# Changes to a minibinder against KdsC

The target was the bacterial 3-deoxy-D-manno-octulosonate 8-phosphate phosphatase KdsC.

Target sequence: MNYKTKLSSIKLFAFDYDGVFTNGTVYLMPDGSMARTASARDGFAVQWAVKQGLELAVITGGKEEPVRWRMEGLGVKEVHLGASDKLAAVRALAERKRLSLEEIAYMGDDLNDLKALQAVGLSACPFDAVAEVRDVVDWVVPEGGGQGCVRNMIEQAMKLRGLWTSEEGHRW

Starting binder sequence: RGAEEQLFELVPELREAFGDDDDDDDDVYIHEILYFEKDGNPYMLAIVVFPDDEAYAYLFDSDGDQIAEAKVAVPNARRR

Folding the sequences together gives this model.
């Protein structure tokens, strides 16, 4: 497993939302909208990473604006809702950031992530991702979706760069 | 500023649970955070469990400000 070697070369970390930041559960609201859960442990890691200069992105097929509001509140500038073609979204992001796909990590959990996962330099999934995803990624993270898998990737990336522990940065 | 940051300012006891390897890790914890919308506006609801299984729901609006709170019941809840 060489995910740590690949992790050191990554310049942009992109994540699906449902099944990655969540366990895939949505709550159907009376007005037809969908509420989503959040992990504060993932939230801390995202906010800290952005403060330390890591480039993060969220790419989701979901269209609900509270996802954008959450991620922007954590400091993430690249939030892409309604992305039905994940590979096209990752390629567009790479072009805008002038990065090769080899410099991008992507975490996804389901069949609609497969093409993106197979194209990026570092592919990862939560432990409870579907079998087809688990079989092709570089890194199956030990945590499940919504259970800290995002934080695990960020924390390891930042530790490799000496950014995880700082005298100034360990507060919400 | 995001609503999660405001939650930790409102309930600073949550910070001790985050970095502590002590046996006191289950004193105060987040049971659930929900992000949702109503009438086109985003909100965050957080349910926090305190000692003796007392729990409170805190509601935050799109500016990240707390706009409501209520005592709630979370019977036999376990984190994760």
């Amino acid at each position: 497993m060489n995910y740590k070697t690949k992790l050191s070369s990554i310049k942009l970390f992109a994540f699906d939302y449902d099944g990655v930041f969540t366990n895939g559960t949505v709550y159907l609201m009376p007005d037809g909208s969908m509420a989503r859960t959040a992990s504060a442990r993932d939230g801390f890691a995202v906010q800290w990473a952005v403060k330390q200069g890591l480039e993060l992105a969220v790419i989701t097929g979901g269209k609900e604006e509270p996802v954008r509001w959450r991620m922007e509140g954590l400091g993430v500038k690249e939030v892409h809702l309604g992305a039905s073609d994940k590979l096209a979204a990752v390629r567009a992001l790479a072009e805008r950031k002038r990065l090769s796909l080899e410099e991008i990590a992507y975490m996804g959990d389901d069949l609609n992530d497969l093409k993106a996962l197979q194209a990026v330099g570092l592919s990862a999934c939560p432990f409870d991702a579907v079998a087809e995803v688990r079989d092709v990624v570089d890194w199956v993270v030990p945590e499940g979706g919504g259970q800290g898998c995002v934080r695990n990737m960020i924390e390891q990336a930042m530790k490799l760069r000496g950014l995880w522990t700082s005298e100034e940065g360990h507060r919400w | 500023r995001g609503a999660e940051e405001q939650l930790f300012e409102l309930v600073p006891e949550l910070r001790e649970a985050f970095g502590d390897d002590d046996d006191d890790d289950d004193d105060v914890y987040i049971h659930e955070i929900l992000y949702f919308e109503k009438d086109g506006n985003p909100y965050m609801l957080a349910i926090v469990v305190f000692p003796d299984d007392e729990a409170y729901a805190y509601l935050f609006d799109s500016d990240g400000d707390q706009i409501a709170e209520a005592k709630v019941a979370v019977p036999n809840a376990r984190r994760r």

All structures and outcomes here were computed predictions, not laboratory measurements.

1. The first variant made the binder changes E4L, F8R and D61E. In the first helix, E4 had formed a salt bridge with target R70 and touched target W172, while F8 lay against target A40 and W172. Loop residue D61 had grazed target W69. Predicted affinity fell sharply, and the binder could not be placed reliably. Removing the salt bridge or putting a charge against a nonpolar patch could each have contributed.

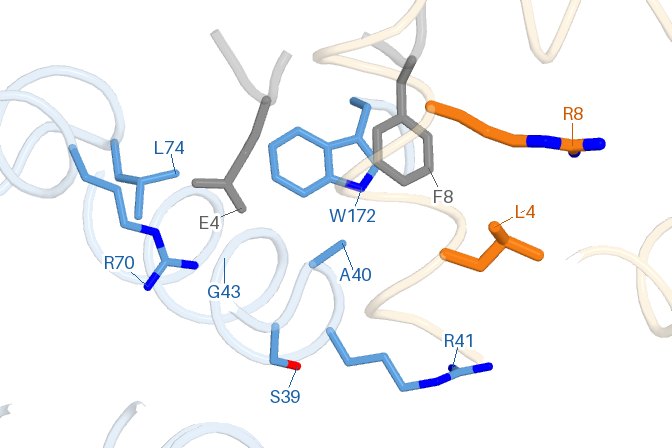
E4L and F8R laid onto the earlier pose near target A40, R70 and W172, with old side chains gray, new ones orange and target residues blue. Throughout, dashed lines are the polar contacts of just the one model drawn; some don't hold up in repeat predictions, and the text doesn't count them.

2. The starting design next received F8L and E37R. F8 had contacted target A40 and W172, and E37, in the first strand, had rested on target P66. There was a large fall in predicted affinity. L8 kept only target W172, while R37 kept target P66 and added a salt bridge to target E64 and a backbone hydrogen bond to target S33. Binder G2 lost its backbone hydrogen bond with target G73. These mixed gains and losses did not readily explain the fall.

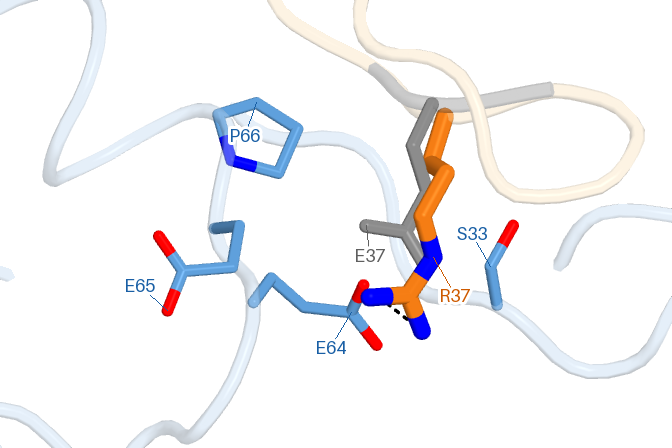
E37R beside target S33, E64 and P66.

3. This variant combined Y35W and F36T in the first strand with P42V in the second. Y35 had paired its backbone with target R36 and packed against target A38, W69 and R70. F36 had touched target A35, and P42 target P66 and W69. Predicted affinity fell steeply, leaving no dependable pose. A bulkier ring may have crowded the paired strands, though no change was tested alone.

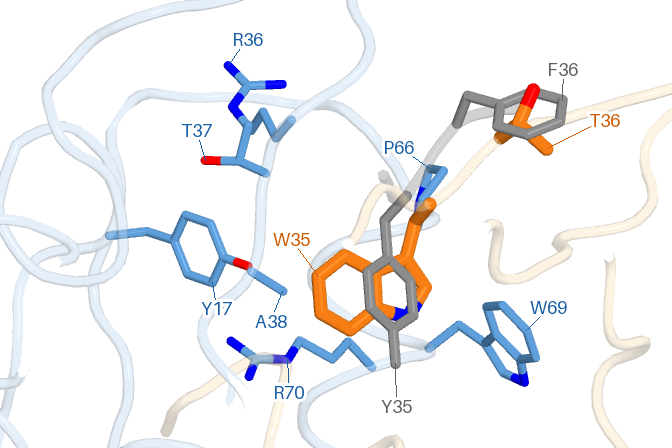
Y35W and F36T laid onto the earlier pose near target R36, A38, W69 and R70.

4. F8L was paired with L34Y. F8 had met target A40 and W172, while L34, in the first strand, lay against target Y27, R36 and T37. Predicted affinity fell far below that of the start. The binder's placement was uncertain, so a poor fit for the larger tyrosine was only one possibility, inseparable from the effect of F8L.

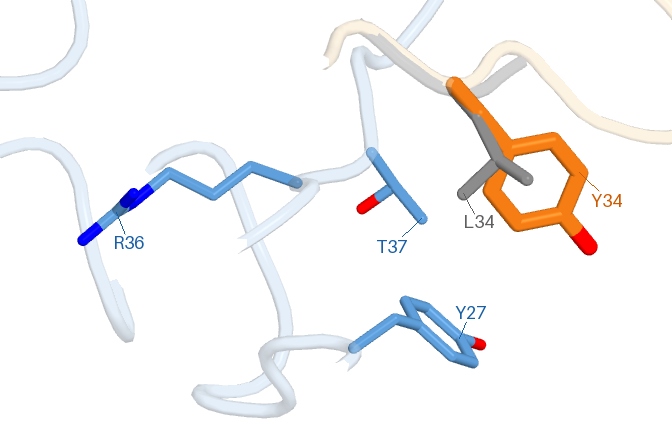
L34Y with target Y27, R36 and T37.

5. E32Y, I33F and Y35I all altered the first strand. E32 had brushed target Y27 and T37, and I33 had paired its backbone with target A38 while touching target A38 and A40. The Y35 ring had met target A38, W69 and R70. Predicted affinity fell markedly. The backbone pairing survived and Y32 still brushed target Y27, but F33 lost target A40, and I35 lay against target R36, P66, V67 and R70. This suggested that strand pairing also needed well-fitting side chains.

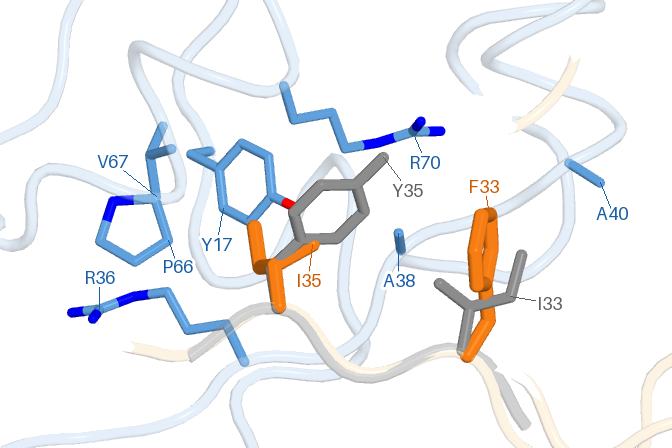
Y35I and I33F among target R36, A38, A40, P66, V67 and R70.

6. Here Y35W came with the loop changes G2K and S62M. G2 and S62 had made backbone hydrogen bonds to target G73 and W69, respectively, and Y35 had packed against target A38, W69 and R70. The fall in predicted affinity was large, and no reliable pose emerged. Both Y35W variants had now fared poorly, casting suspicion on tryptophan without isolating it.

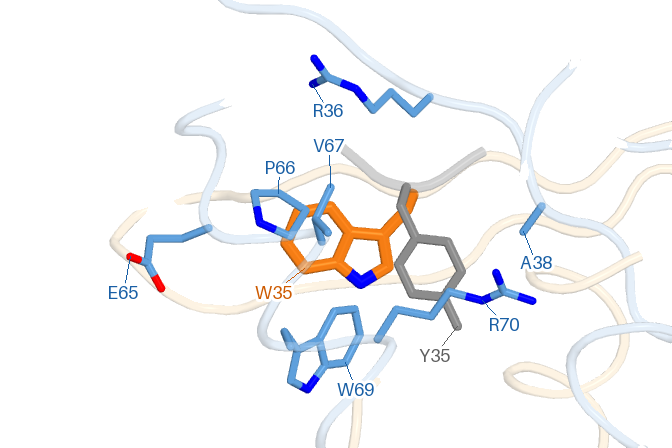
Y35W laid onto the earlier pose beside target R36, A38, W69 and R70.

7. E5A and F8W changed the first helix, where both old residues had touched target W172 and F8 also reached target A40. Predicted affinity held about level, and the start remained the best design so far. A5 and W8 both met target W172, but W8 missed target A40, and binder F18 lost target A40 and R41. Those contacts appeared dispensable here.

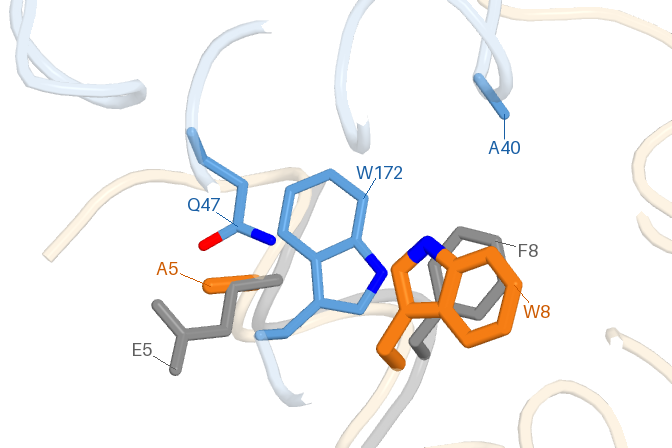
E5A and F8W near target A40, Q47 and W172.

8. G2K was combined with Y35M. G2 had bonded to the backbone of target G73, and the Y35 ring had lain against target A38, W69 and R70. Predicted affinity fell heavily. K2 touched target G73 without the bond. M35 kept its backbone pairing and added target Y17, P66 and V67, but lost target W69. Elsewhere, binder F18 gained target W172, while binder F8 and L34 lost target A40 and T37, respectively. I35 had also missed target W69, hinting that this aromatic contact mattered.

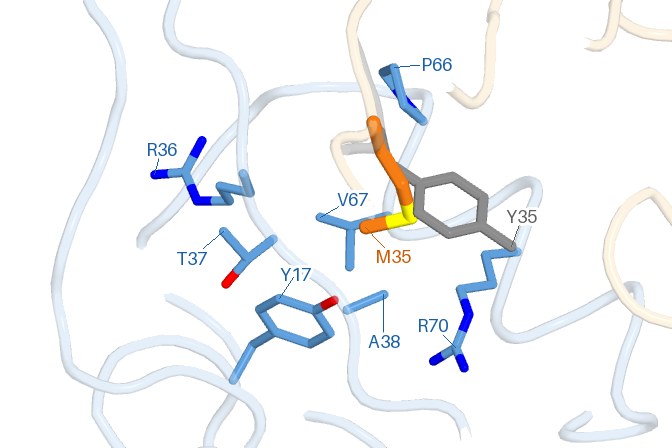
Y35M among target Y17, R36, A38, P66, V67 and R70.

9. M44F, in the second strand, accompanied the loop change G64I. M44 had packed against target W69, which G64 only skimmed. Predicted affinity fell by a wide margin. Neither new residue held a steady contact, binder S62 lost its bond to target W69, and binder F18 left target A40 and R41. Bulkier, less adaptable side chains may have spoiled the fit around the tryptophan.

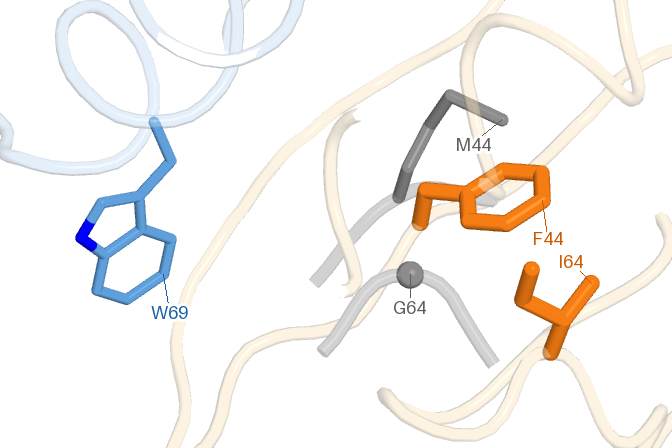
M44F and G64I with target W69.

10. The next changes were Y35D and R80N. Y35 had paired with target R36 and contacted target A38, W69 and R70, whereas the terminal R80 had no stable contact. Predicted affinity fell sharply, with no trustworthy placement. Y35D was the likelier cause, since a short, charged side chain could hardly replace a ring's broad packing surface.

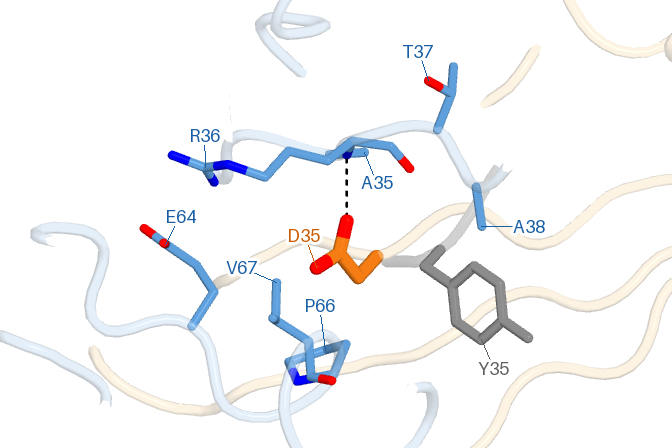
Y35D near target R36, A38, P66 and V67.

11. F8I was tried with F60Y in the third strand. F8 had touched target A40 and W172, and F60 had just reached target W69. Predicted affinity was essentially unchanged, and neither change was kept. I8 retained only target W172, and Y60 stayed marginal. As with W8, a different hydrophobic side chain seemed adequate at position 8, although the F8L variants left leucine in doubt.

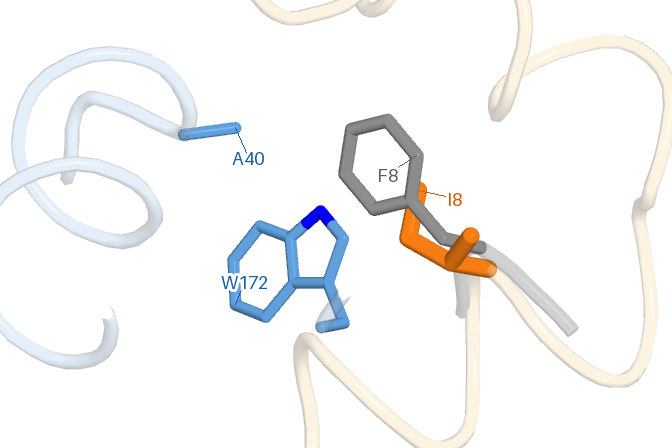
F8I beside target A40 and W172.

12. E32K and E37I replaced acidic residues in the first strand. E32 had grazed target Y27 and T37, and E37 had rested on target P66. Predicted affinity fell greatly, and the pose was unresolved. The shift in charge or a branched side chain beside the proline might have been responsible, but no contacts were available to tell.

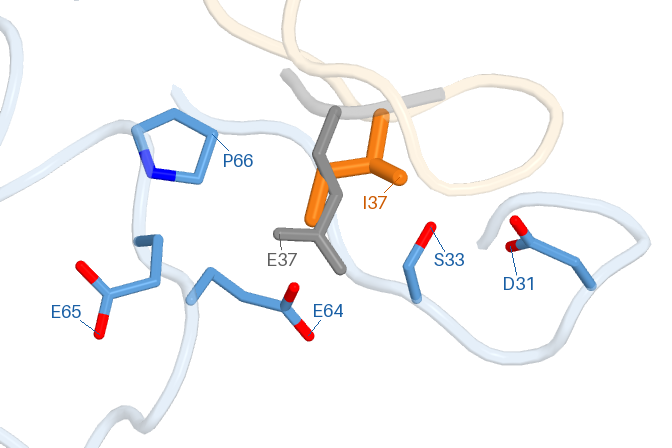
E37I near target S33, E64, E65 and P66.

13. P12D and P42N replaced prolines in the first helix and second strand. P12 had made no steady contact, while P42 had touched target P66 and W69. Predicted affinity rose, making this the best design so far, and both changes were carried forward. D12 hydrogen-bonded to target W172, and N42 stayed against target W69. Binder E5 gained target Q47 and a salt bridge to target K51, and binder E4 traded target W172 for target L74. Binder G2 lost its bond to target G73, and binder F18 lost target A40. Removing a proline may have let the helix settle more favorably, though either change could have helped.

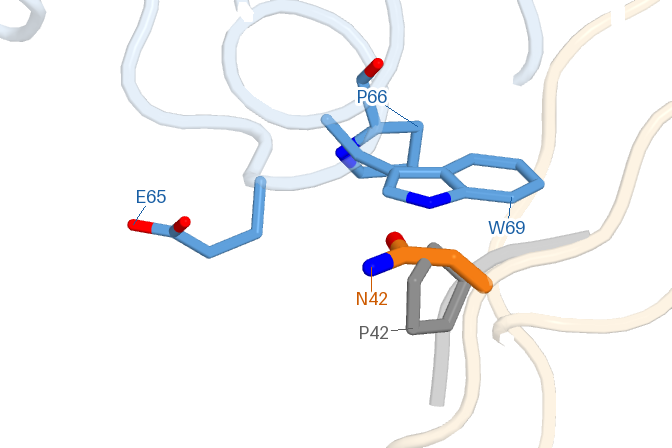
P42N beside target E65, P66 and W69.

14. That design then received Q6N, E32S and G64S. Q6, in the first helix, had no lasting contact, E32 had skimmed target T37, and G64 target W69. The result was a rise in predicted affinity, and all three were kept in the new best design so far. N6 and S32 made no steady contact and S64 still skimmed target W69, but binder G2 regained its backbone bond with target G73. The benefit was probably indirect and could not be assigned to one change.

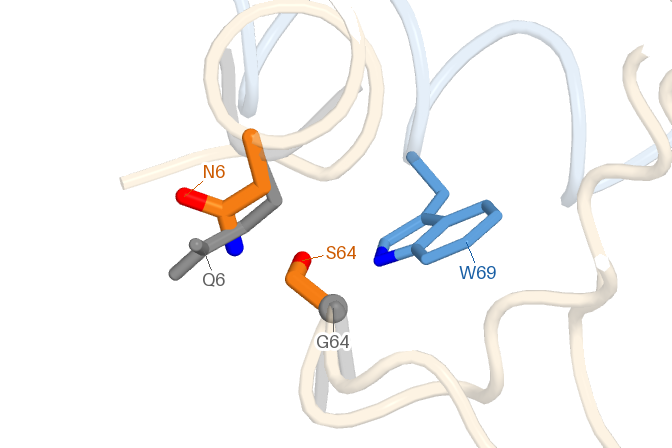
G64S and Q6N with target W69.

15. R1G at the binder's tip joined E54T and F60Y in the third strand. Of the old residues, only F60 had reached the target, lightly touching its W69. Predicted affinity stayed about the same, so the changes were dropped. G1 brushed target G73, Y60 brushed target W69, and binder F8 gained target Q47, apparently to little effect.

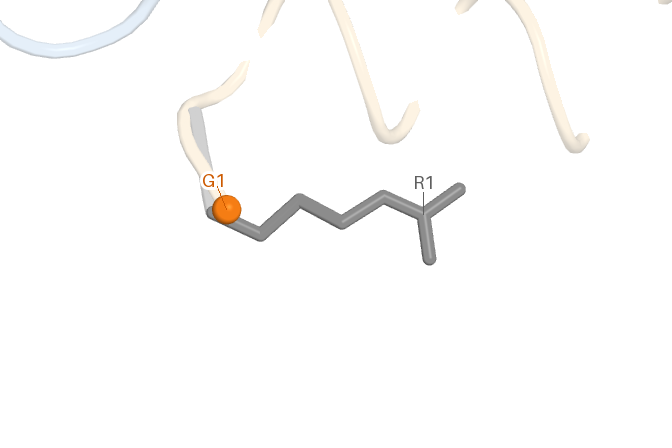
R1G, with no target residue near enough to draw.

16. F18A altered the first helix and A70E the fourth strand. Neither old residue steadily touched the target in the best design so far. Predicted affinity hardly moved, and the variant was set aside. The replacements made no steady contact either, which probably explained the tolerance.

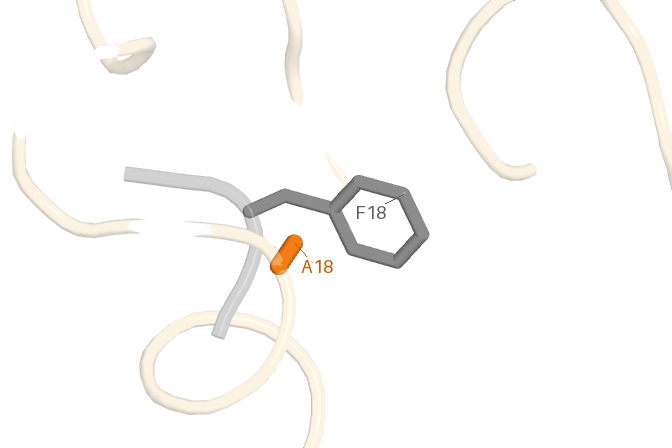
F18A, with no target residue within drawing range.

17. R15N in the first helix came with D26N in a loop. R15 had grazed target W172, and D26 had no stable contact. Predicted affinity was comparable, and neither change was retained. Neither asparagine held on to the target, suggesting that the arginine's light contact had contributed little.

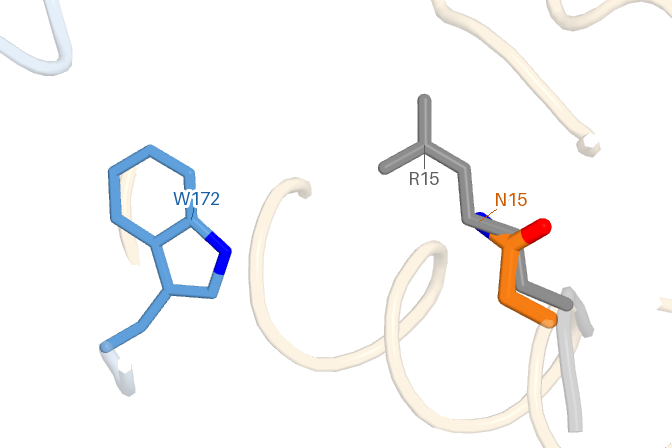
R15N with target W172.

The best design overall was variant 14, which carried Q6N, P12D, E32S, P42N and G64S. Its interface was confidently modelled, and its predicted affinity exceeded that of the start.

Final binder sequence: RGAEENLFELVDELREAFGDDDDDDDDVYIHSILYFEKDGNNYMLAIVVFPDDEAYAYLFDSDSDQIAEAKVAVPNARRR

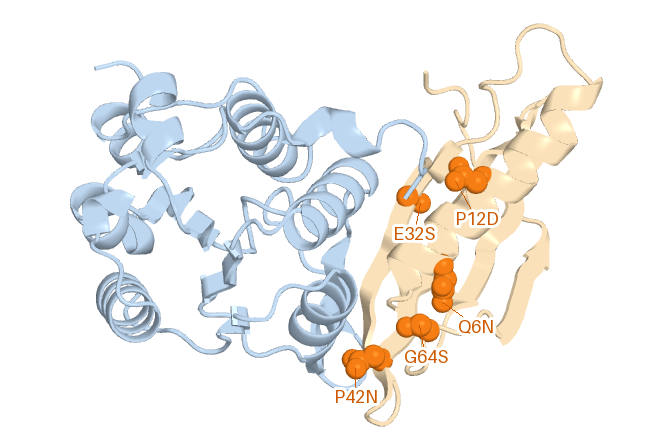
The final complex, with the target pale blue, the binder pale orange and side chains that differ from the start as orange spheres.

The predictions favored a binder strand whose I33 and Y35 paired with the backbone of target A38 and R36. Hydrophobic L34 and F36 packed alongside, and E37 rested on target P66. Target W69 was surrounded by binder A3, the Y35 ring, N42, a flexible M44 and a backbone hydrogen bond from S62.

On the helix, they favored acidic E4 and E5 opposite target R70 and K51, with a hydrophobic residue at position 8 (F, W or I) and a hydrogen-bonding D12 against target W172. Just before the helix, G2 bonded to target G73. Binder positions 1, 15, 18, 26, 54, 60 and 70 tolerated the substitutions tried.

The predictions disfavored variants that replaced binder Y35 or E37, enlarged positions 2, 33, 34 or 44, or combined loss of E4 with a charge at position 8. Because every variant carried several changes, these cautions applied most firmly to the combinations tested, with keeping Y35 the most consistently supported.